# Substitutions in a nanobody against Cu-Zn superoxide dismutase

Our target was Cu-Zn superoxide dismutase from Pseudomonadota.

Target sequence: MKPNHPRLPALRHAALGALATAALLATGAARADSSVTVKLVGPDGPGATIGHVMLADTPAGLQFTPMLTGLPPGPHGFHVHANGSCDTTTSPEGKPVPAGAAGGHFDPEGHKAHAGPGGMGHMGDLPVLDVDPDGRASKPVVAPRLKLAEVAGKAIVIHAGGDNYADQPAPLGGGGARLACGLIP

Starting nanobody, numbered sequentially along the chain: QVQLVESGGGLVQAGGSLRLSCAASGFTSGIIWTGWYRQAPGKQRELVAAIFSNGITVYADFVEGRFTISRGNAKNTVYLQMNSLSVEDTAVYYCATNALNPDQYLKAYWGQGTQVTVSS

Predicted structure:
Amino acid sequence: MKPNHPRLPALRHAALGALATAALLATGAARADSSVTVKLVGPDGPGATIGHVMLADTPAGLQFTPMLTGLPPGPHGFHVHANGSCDTTTSPEGKPVPAGAAGGHFDPEGHKAHAGPGGMGHMGDLPVLDVDPDGRASKPVVAPRLKLAEVAGKAIVIHAGGDNYADQPAPLGGGGARLACGLIP
Amino acid sequence: QVQLVESGGGLVQAGGSLRLSCAASGFTSGIIWTGWYRQAPGKQRELVAAIFSNGITVYADFVEGRFTISRGNAKNTVYLQMNSLSVEDTAVYYCATNALNPDQYLKAYWGQGTQVTVSS
């Protein structure tokens, strides 16, 4: 039975000087390991900023903590994409592809399948982004197969549709069009 | 503050069509999307279709090409044309949109809903 949170005596001795600097450094350094600014994407390229996603390594995997607004309520496909660009590209048919420059889902092991965050598919496939009835996303998700260093220089993409973690009945979980994108530093 | 008024619901036979309308009024700054959701008895509310200010449209998989979301000539009205209706489409249909609230952040607003009943 573990009733107590460990408290460093140094926080109480931080009123005494040098140990407060370790706590203060930890608070300053403990802002997310990476912060991704997320923008809506459309035919003309990236547009309005809708907030941020904070990325941090944890023992359970790479944690994504969204602080986003302005999204349609419900689940959205949420993925790391292979390329670090949110620019709009043009399809072979001449149609704009918002965040097309981000490429496909990050797939360093070449699985070429959409199988969800714990499956045998793209490593970039994250748990769905949950958007509450007010249009806000704040619930953290964890990608158990990723580390921050593996995704540095890639992009995160939020899709207009959801994600059923399979390539059936629709490809790539049914997320469809790319709605928002952010560069991972 | 944003107010949304749905209309066009009602009773229709299977295979029939309905056109839902959503009229927005009040303070409408910062609108990015307007969408239709539905809720059948005992089920969770689910997205049916959404239209974004940049012209992108989205549809839930169960729509299967039967519904079309569109914006009216006056940009304050959004329509859902529903064709080839089946009894599984019976639900309350809600309009939703985002807007800036007075505290300068985007918030979703909801209409009261309109009943669609499809009889066999």
């Amino acid at each position: 039975m573990k009733p107590n949170h460990p408290r460093l005596p140094a926080l109480r001795h931080a009123a005494l000087g040098a140990l407060a600097t370790a706590a203060l450094l930890a608070t300053g350094a403990a802002r997310a390991d990476s912060s991704v600014t997320v923008k809506l994407v459309g035919p003309d390229g990236p547009g309005a900023t809708i907030g941020h996603v904070m990325l941090a390594d944890t023992p359970a995997g790479l944690q994504f903590t969204p602080m986003l607004t302005g999204l349609p309520p419900g689940p959205h496909g949420f993925h790391v994409h292979a390329n670090g660009s949110c620019d709009t590209t043009t399809s072979p048919e001449g149609k704009p592809v918002p965040a097309g420059a981000a490429g496909g889902h990050f797939d360093p092991e070449g699985h070429k399948a959409h199988a969800g965050p714990g499956g045998m598919g793209h490593m970039g496939d994250l748990p769905v982004l949950d958007v509450d009835p007010d249009g806000r996303a704040s619930k953290p998700v964890v990608a158990p197969r990723l580390k921050l260093a593996e995704v540095a220089g890639k992009a995160i993409v939020i899709h207009a549709g959801g994600d059923n973690y399979a390539d059936q009945p629709a490809p790539l979980g049914g997320g469809g069009a790319r709605l928002a994108c952010g560069l991972i530093p | 503050q944003v107010q949304l008024v749905e209309s066009g619901g009602g009773l229709v036979q299977a295979g029939g069509s309905l056109r839902l309308s959503c009229a927005a009024s009040g303070f409408t700054s910062g609108i990015i999307w307007t969408g239709w959701y539905r809720q059948a008895p005992g089920k969770q509310r689910e997205l049916v279709a959404a239209i974004f200010s940049n012209g992108i449209t989205v549809y839930a998989d169960f729509v299967e090409g039967r519904f079309t979301i569109s914006r009216g000539n006056a940009k304050n009205t959004v329509y859902l044309q529903m064709n080839s209706l089946s009894v599984e489409d019976t639900a309350v249909y809600y309009c939703a949109t985002n807007a800036l609230n007075p505290d300068q952040y985007l918030k979703a607003y909801w209409g009261q809903g309109t009943q669609v009943t499809v009889s066999s």

Every structure and every effect on binding here came from a computational prediction, and none was measured.

## Trial 1: W33L

We began with W33L, in the nanobody's CDR1, and it was predicted to weaken binding sharply. The tryptophan had rested against the target's L71, P72 and P73 and hydrogen-bonded to the backbone of G70. With leucine, the nanobody could not be placed reliably. A broad aromatic ring suits a proline-rich surface, and leucine probably covered too little of it.

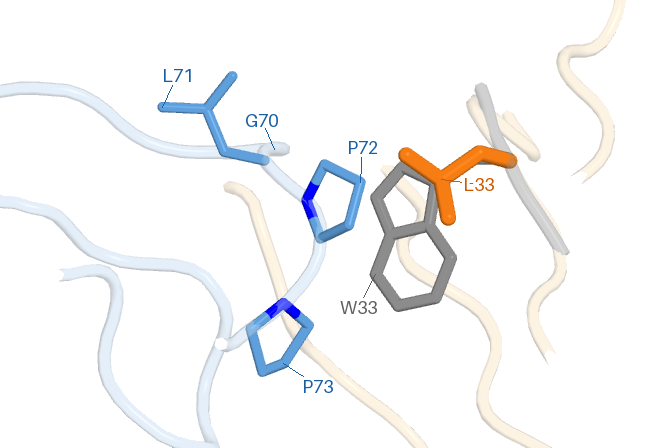
W33L overlaid on the earlier pose, with the old side chain in gray, the new one in orange, and target residues G70, L71, P72 and P73 in blue. Dashes in these pictures mark polar contacts in a single prediction; the discussion ignores those that don't recur across predictions.

## Trial 2: N98E

Next came N98E in CDR3, also predicted to weaken binding greatly. The asparagine had no consistent contact with the target, yet the glutamate variant had no dependable pose. The contacts did not explain this, and the starting design remained the current lead.

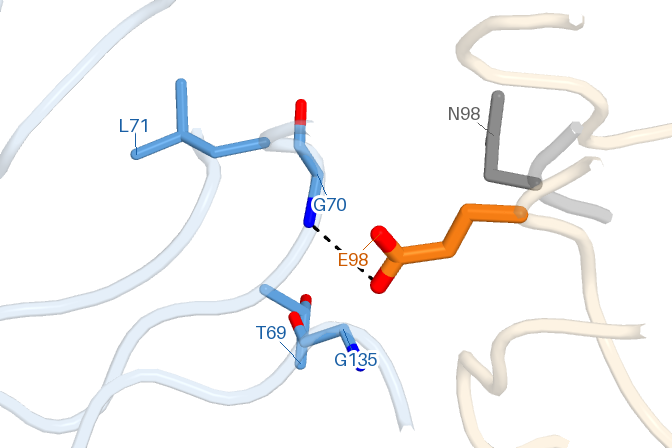
N98E beside target residues T69, G70, L71 and G135.

## Trial 3: I32V, F52M and N98E

Together, I32V, F52M and N98E were predicted to strengthen binding, and this design became the current lead. In CDR1, I32 had touched the target's L40, whereas V32 lay against G70. In CDR2, methionine kept the phenylalanine's nonpolar contacts with target P72 and L179. The binder's E98 now packed against target G70 and hydrogen-bonded to its backbone, while W33 gave up its own bond there.

Notice that N98E had fared badly alone. Its effect apparently depended on the other substitutions, and we cannot credit any one of the three.

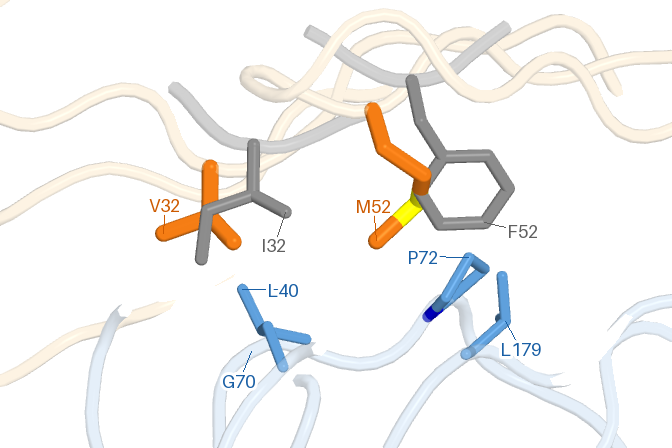
F52M and I32V with target residues L40, G70, P72 and L179.

## Trial 4: S29F

S29F, in CDR1, was predicted to strengthen binding and was carried into the current lead. Neither the serine nor the phenylalanine touched the target consistently, so the contacts offered no explanation. The larger side chain may have influenced the shape of the loop, but that is a guess.

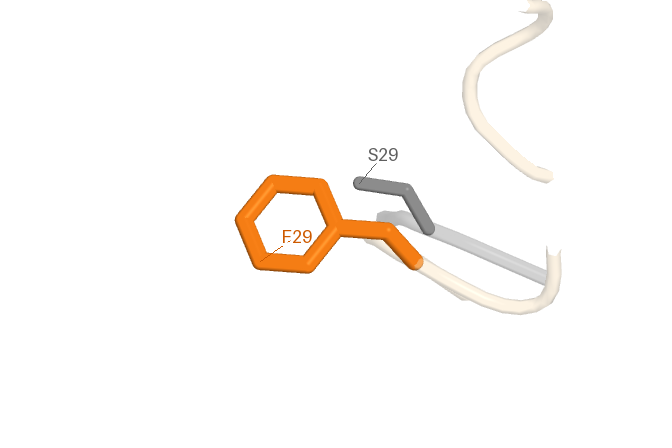
S29F in the nanobody, with no target residue near enough to be drawn.

## Trial 5: W33L, V58E and L106S

The combination of W33L, V58E and L106S was predicted to weaken binding severely. In the current lead, W33 covered target L71 through P73 and bonded to the L71 backbone. V58, in CDR2, sat against target A160 and L179, while L106, in CDR3, touched target T69 and bonded through its backbone to R136.

The variant had no trustworthy pose. A charge beside alanine and leucine could have been costly, but remember that W33L alone had been enough to unsettle the starting design.

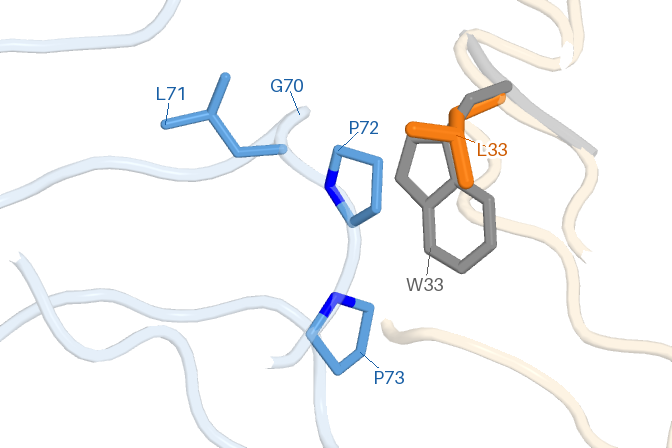
W33L laid onto the earlier pose, beside target G70, L71, P72 and P73.

## Trial 6: W33A, I56P and V58N

With W33A, I56P and V58N, binding was predicted to weaken greatly. I56, in CDR2, had nestled against the target's G42, P98 and L179, sharing that leucine with V58. No clear binding mode emerged afterward. Alanine removed the ring at 33, proline restricted the backbone at 56, and asparagine made 58 polar, so any of them could have contributed.

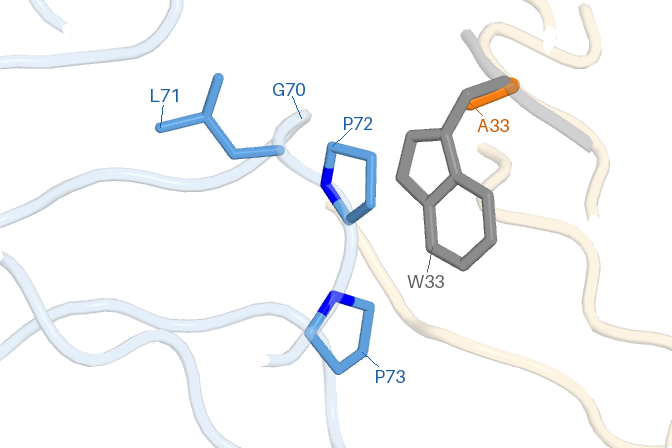
W33A on the earlier pose, with the target's G70 through P73.

## Trial 7: W33M, V58I and L106D

W33M, V58I and L106D were jointly predicted to weaken binding by a wide margin. The original residues had met the target at L71 through P73, at A160 and L179, and at T69 and R136, respectively. The variant's placement was uncertain. V58I was chemically mild, but we could not judge it apart from the lost tryptophan and the added charge.

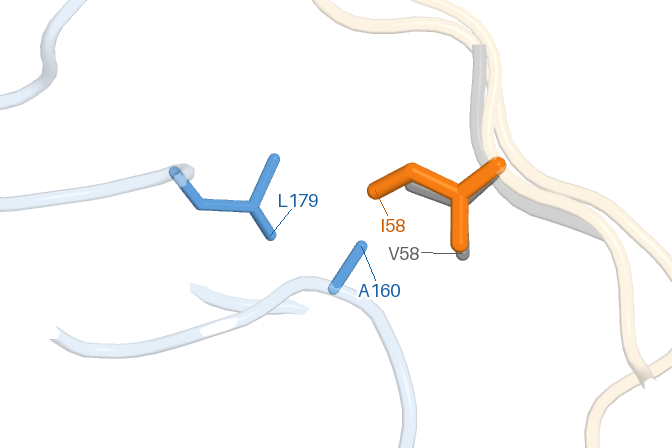
V58I superimposed on the earlier pose, next to target A160 and L179.

## Trial 8: A108V

A108V, in CDR3, was predicted to strengthen binding, and it joined the current lead. Alanine had packed against the target's D134 and shared a backbone-to-backbone hydrogen bond with it. Valine kept the packing without that bond. Elsewhere, the binder's L106 eased away from target T69, and framework W110 from target P73.

On contacts alone, you might have expected a loss. Perhaps valine filled the space better, or its branched side chain favored a useful backbone shape.

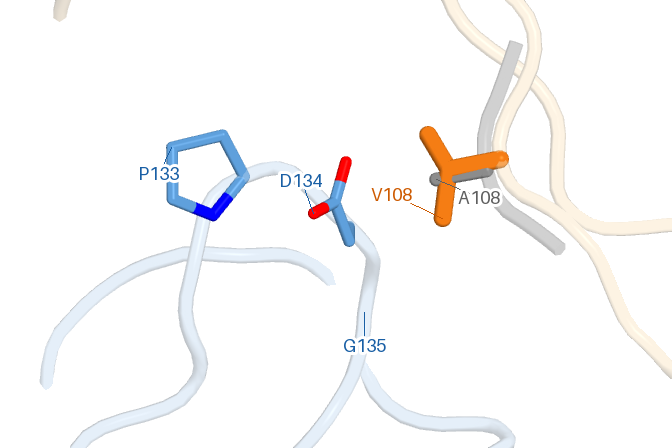
A108V alongside target P133, D134 and G135.

## Trial 9: W33Y, E98A and Y105K

Combining W33Y, E98A and Y105K was predicted to weaken binding drastically. W33 and E98 had together held the target's G70 through P73, whereas Y105, in CDR3, only grazed target R136. The variant could not be positioned with confidence. Keeping an aromatic ring at 33 was therefore not sufficient in this company, although the three effects could not be separated.

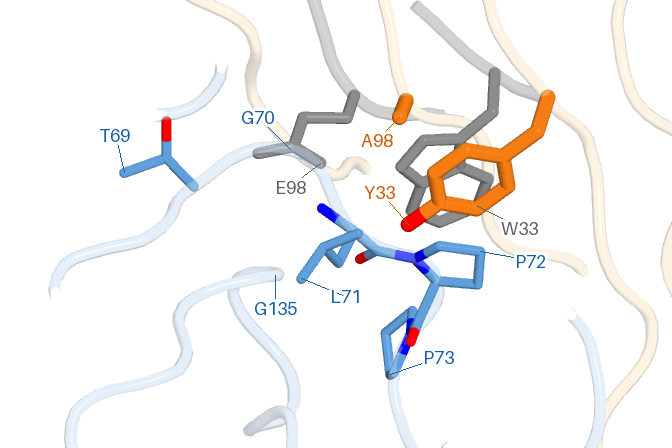
W33Y and E98A with target T69 through P73 and G135.

## Trial 10: N54D

N54D, in CDR2, was predicted to weaken binding sharply. The asparagine had hydrogen-bonded to the backbone of the target's V41, and with aspartate there was no reliable pose. These side chains are almost the same size, but asparagine can donate a hydrogen bond and charged aspartate cannot. The likely inference is that this site needed a donor for a backbone carbonyl.

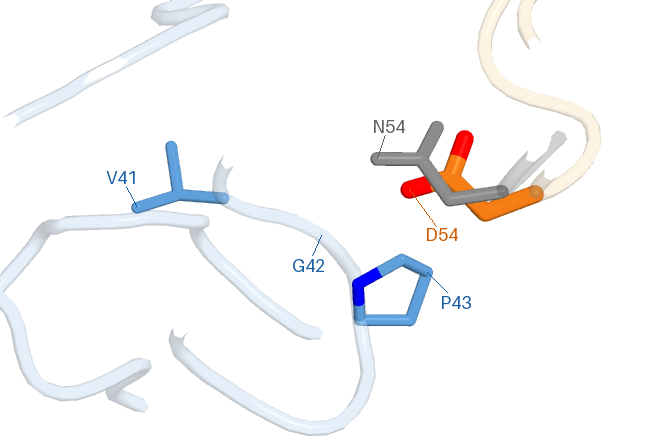
N54D placed on the earlier pose, near target V41, G42 and P43.

## Trial 11: E98D

For E98D, the prediction was a large weakening of binding. Aspartate still hydrogen-bonded to the backbone of target G70, but no longer packed against it. The binder's M52 also lost target L179, while I56, L106 and W110 gained contacts with target G42, T69 and P73, respectively.

Those gains did not compensate. Since the charge was unchanged, the shorter reach of aspartate was the plausible cause.

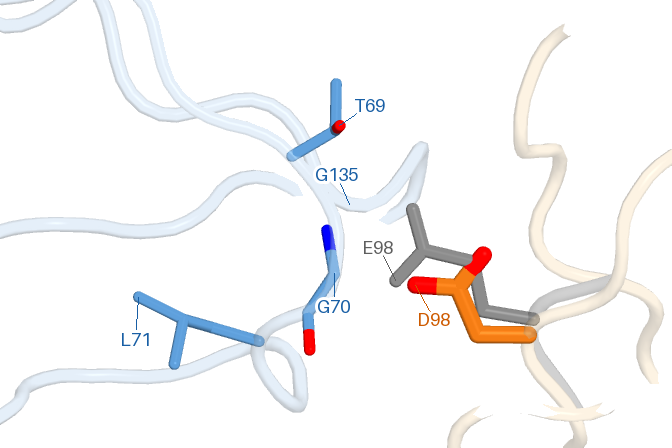
E98D near target T69, G70, L71 and G135.

## Trial 12: V58W

V58W was predicted to weaken binding greatly. Valine had touched the target's A160 and L179. Tryptophan kept A160 and reached G161 but left L179, and the binder's W110 regained target P73. The bulky ring probably fitted this nonpolar patch less well. As in the previous trial, a poorer result came with less contact at L179, which was suggestive but did not establish a cause.

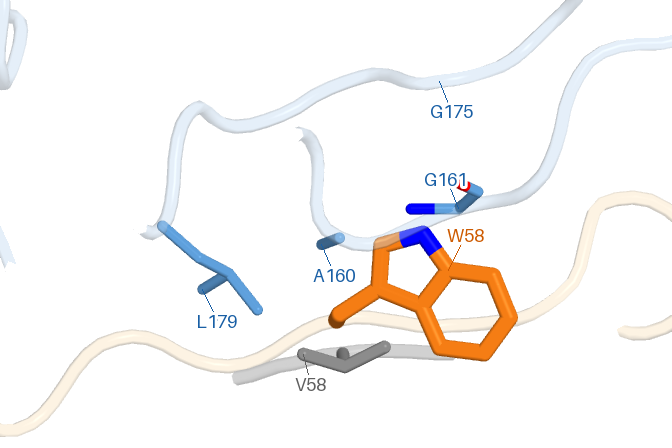
V58W among target residues A160, G161, G175 and L179.

## Trial 13: V108R

With V108R, binding was predicted to weaken severely. Valine had leaned on the target's D134, and the arginine variant found no convincing pose. You might have hoped for a salt bridge, but a nearby aspartate does not guarantee one. The long, charged side chain may simply have lacked room.

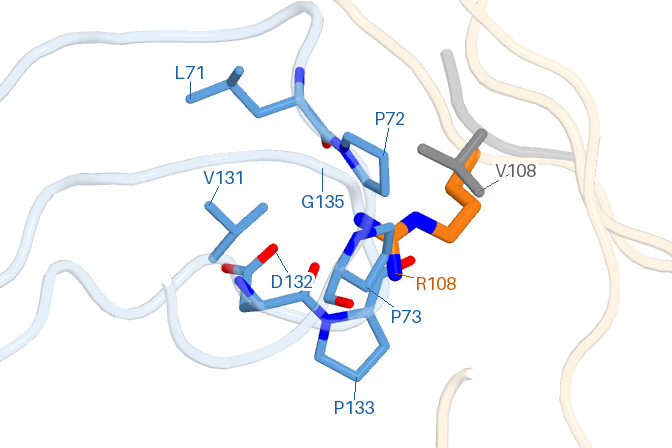
V108R overlaid on the earlier pose, with target L71 through P73, V131 through P133, and G135.

## Trial 14: E98Q, L106K and V108T

E98Q, L106K and V108T were together predicted to weaken binding, though less steeply than V108R. Glutamine preserved both the packing and the backbone hydrogen bond at target G70. L106 had only brushed target T69, G70 and R136, whereas lysine packed against T69 and bonded to the T49 backbone. Threonine stayed against target D134 and added a bond to its backbone.

So extra hydrogen bonds did not make a better design. Polar groups must shed water to enter an interface, and that cost may have outweighed the new bonds.

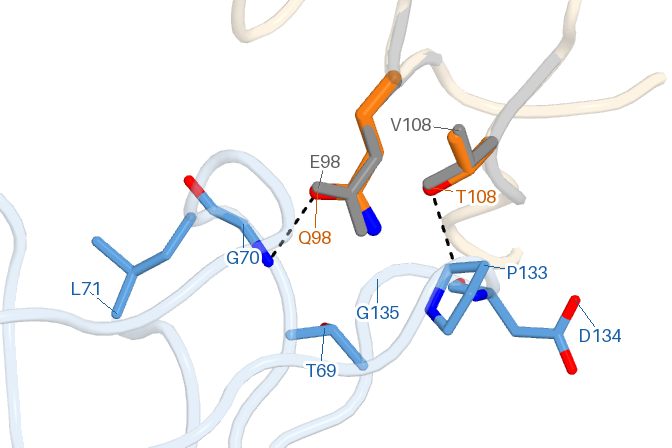
E98Q and V108T with target T69 through L71 and P133 through G135.

## Trial 15: V58L, E98A and V108K

The set V58L, E98A and V108K was predicted to weaken binding heavily. In the current lead, these positions met target A160 and L179, G70, and D134, respectively; the variant had no dependable placement. Alanine could not form a side-chain hydrogen bond, and lysine resembled the arginine tried earlier at 108. Both were reasonable suspects, leaving the effect of V58L unknown.

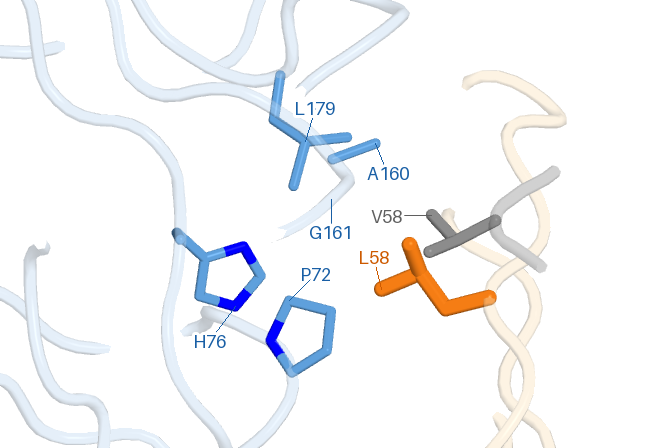
V58L with target P72, H76, A160, G161 and L179.

## Trial 16: E98Y

E98Y was predicted to weaken binding sharply. Glutamate had both touched and hydrogen-bonded to the target's G70, while tyrosine left the pose unresolved. Taken with E98D, this suggested a narrow tolerance in size and shape, with aspartate too short and tyrosine too bulky.

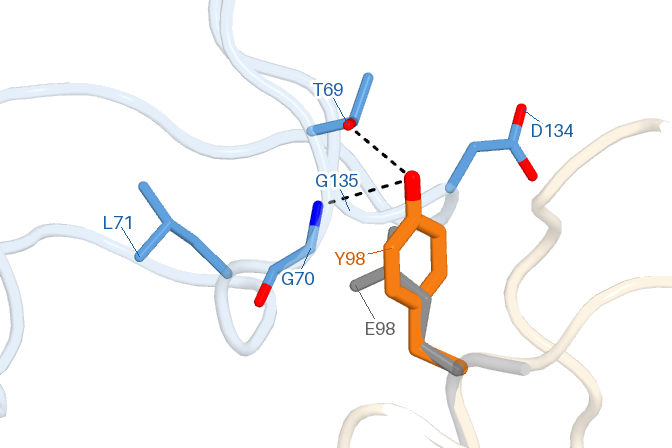
E98Y beside target T69, G70, L71, D134 and G135.

## Trial 17: V108L

A large weakening of binding was predicted for V108L. Where valine had rested against target D134, leucine yielded no reliable complex. Leucine is nonpolar too, so charge alone could not account for the setbacks at 108. The position seemed to want a compact side chain.

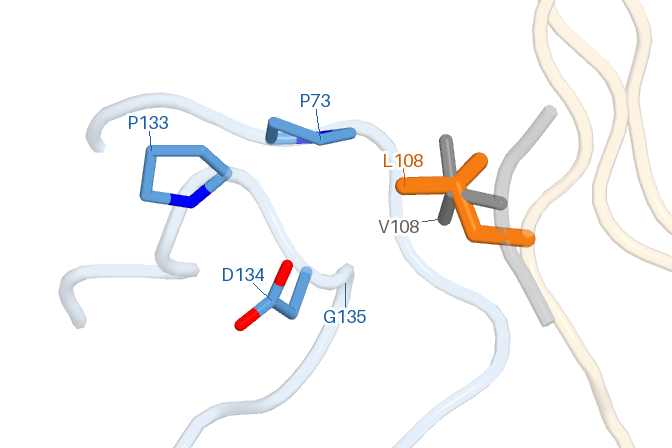
V108L near target P73, P133, D134 and G135.

## Trial 18: W33I, I56R and V108Y

W33I, I56R and V108Y were predicted to weaken binding greatly. W33 had covered target L71 through P73, I56 had touched target P98 and L179, and V108 had met target D134. The variant could not be placed with any certainty. It lost a ring, put a charge at a nonpolar patch and enlarged position 108, and any of these may have mattered.

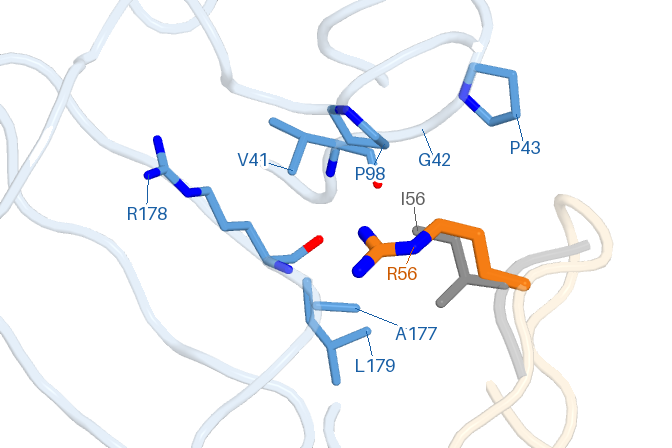
I56R laid onto the earlier pose, with target V41 through P43, P98, and A177 through L179.

## What this target wants from a binder

The best design overall came from trial 8 and carried S29F, I32V, F52M, N98E and A108V. It was predicted to bind far more strongly than the starting nanobody, with a confidently modelled interface.

Final sequence: QVQLVESGGGLVQAGGSLRLSCAASGFTFGIVWTGWYRQAPGKQRELVAAIMSNGITVYADFVEGRFTISRGNAKNTVYLQMNSLSVEDTAVYYCATEALNPDQYLKVYWGQGTQVTVSS

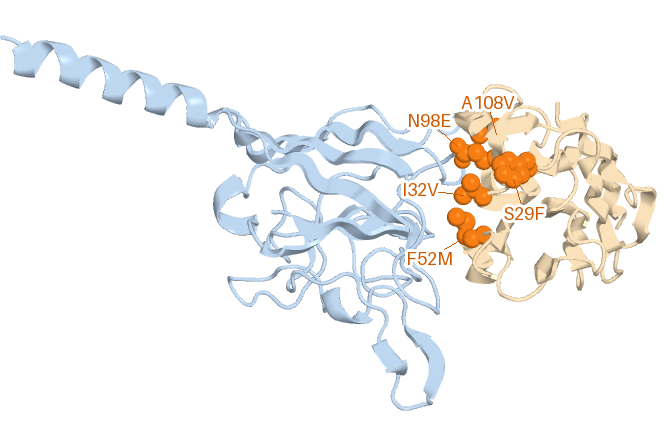
The final complex, with the target in pale blue, the nanobody in pale orange, and side chains that differ from the start as orange spheres.

So what should we take away? The predictions favored a binder that covered the target's G70 through P73 loop, with tryptophan at 33, supported by V32, M52 and framework Y37, which bonded to the backbone of target P73. Every variant lacking W33 fared much worse, although only leucine was tried alone. Nearby, the binder's M52, I56 and V58 gathered around target L179, suggesting a preference for nonpolar side chains of moderate size.

The favored hydrogen bonds went to the target's backbone: from N54 to target V41, from E98 to target G70, and from W110 to target P133. Glutamate at 98 was favored only once V32 and M52 accompanied it. At 108, the predictions preferred compact valine against target D134, and F29 helped without any steady contact.

Finally, the predictions argued against aspartate at 54, tryptophan at 58, aspartate or tyrosine at 98, and leucine or arginine at 108. Side chains that fitted closely appeared to matter more than added bulk, charge or hydrogen bonds.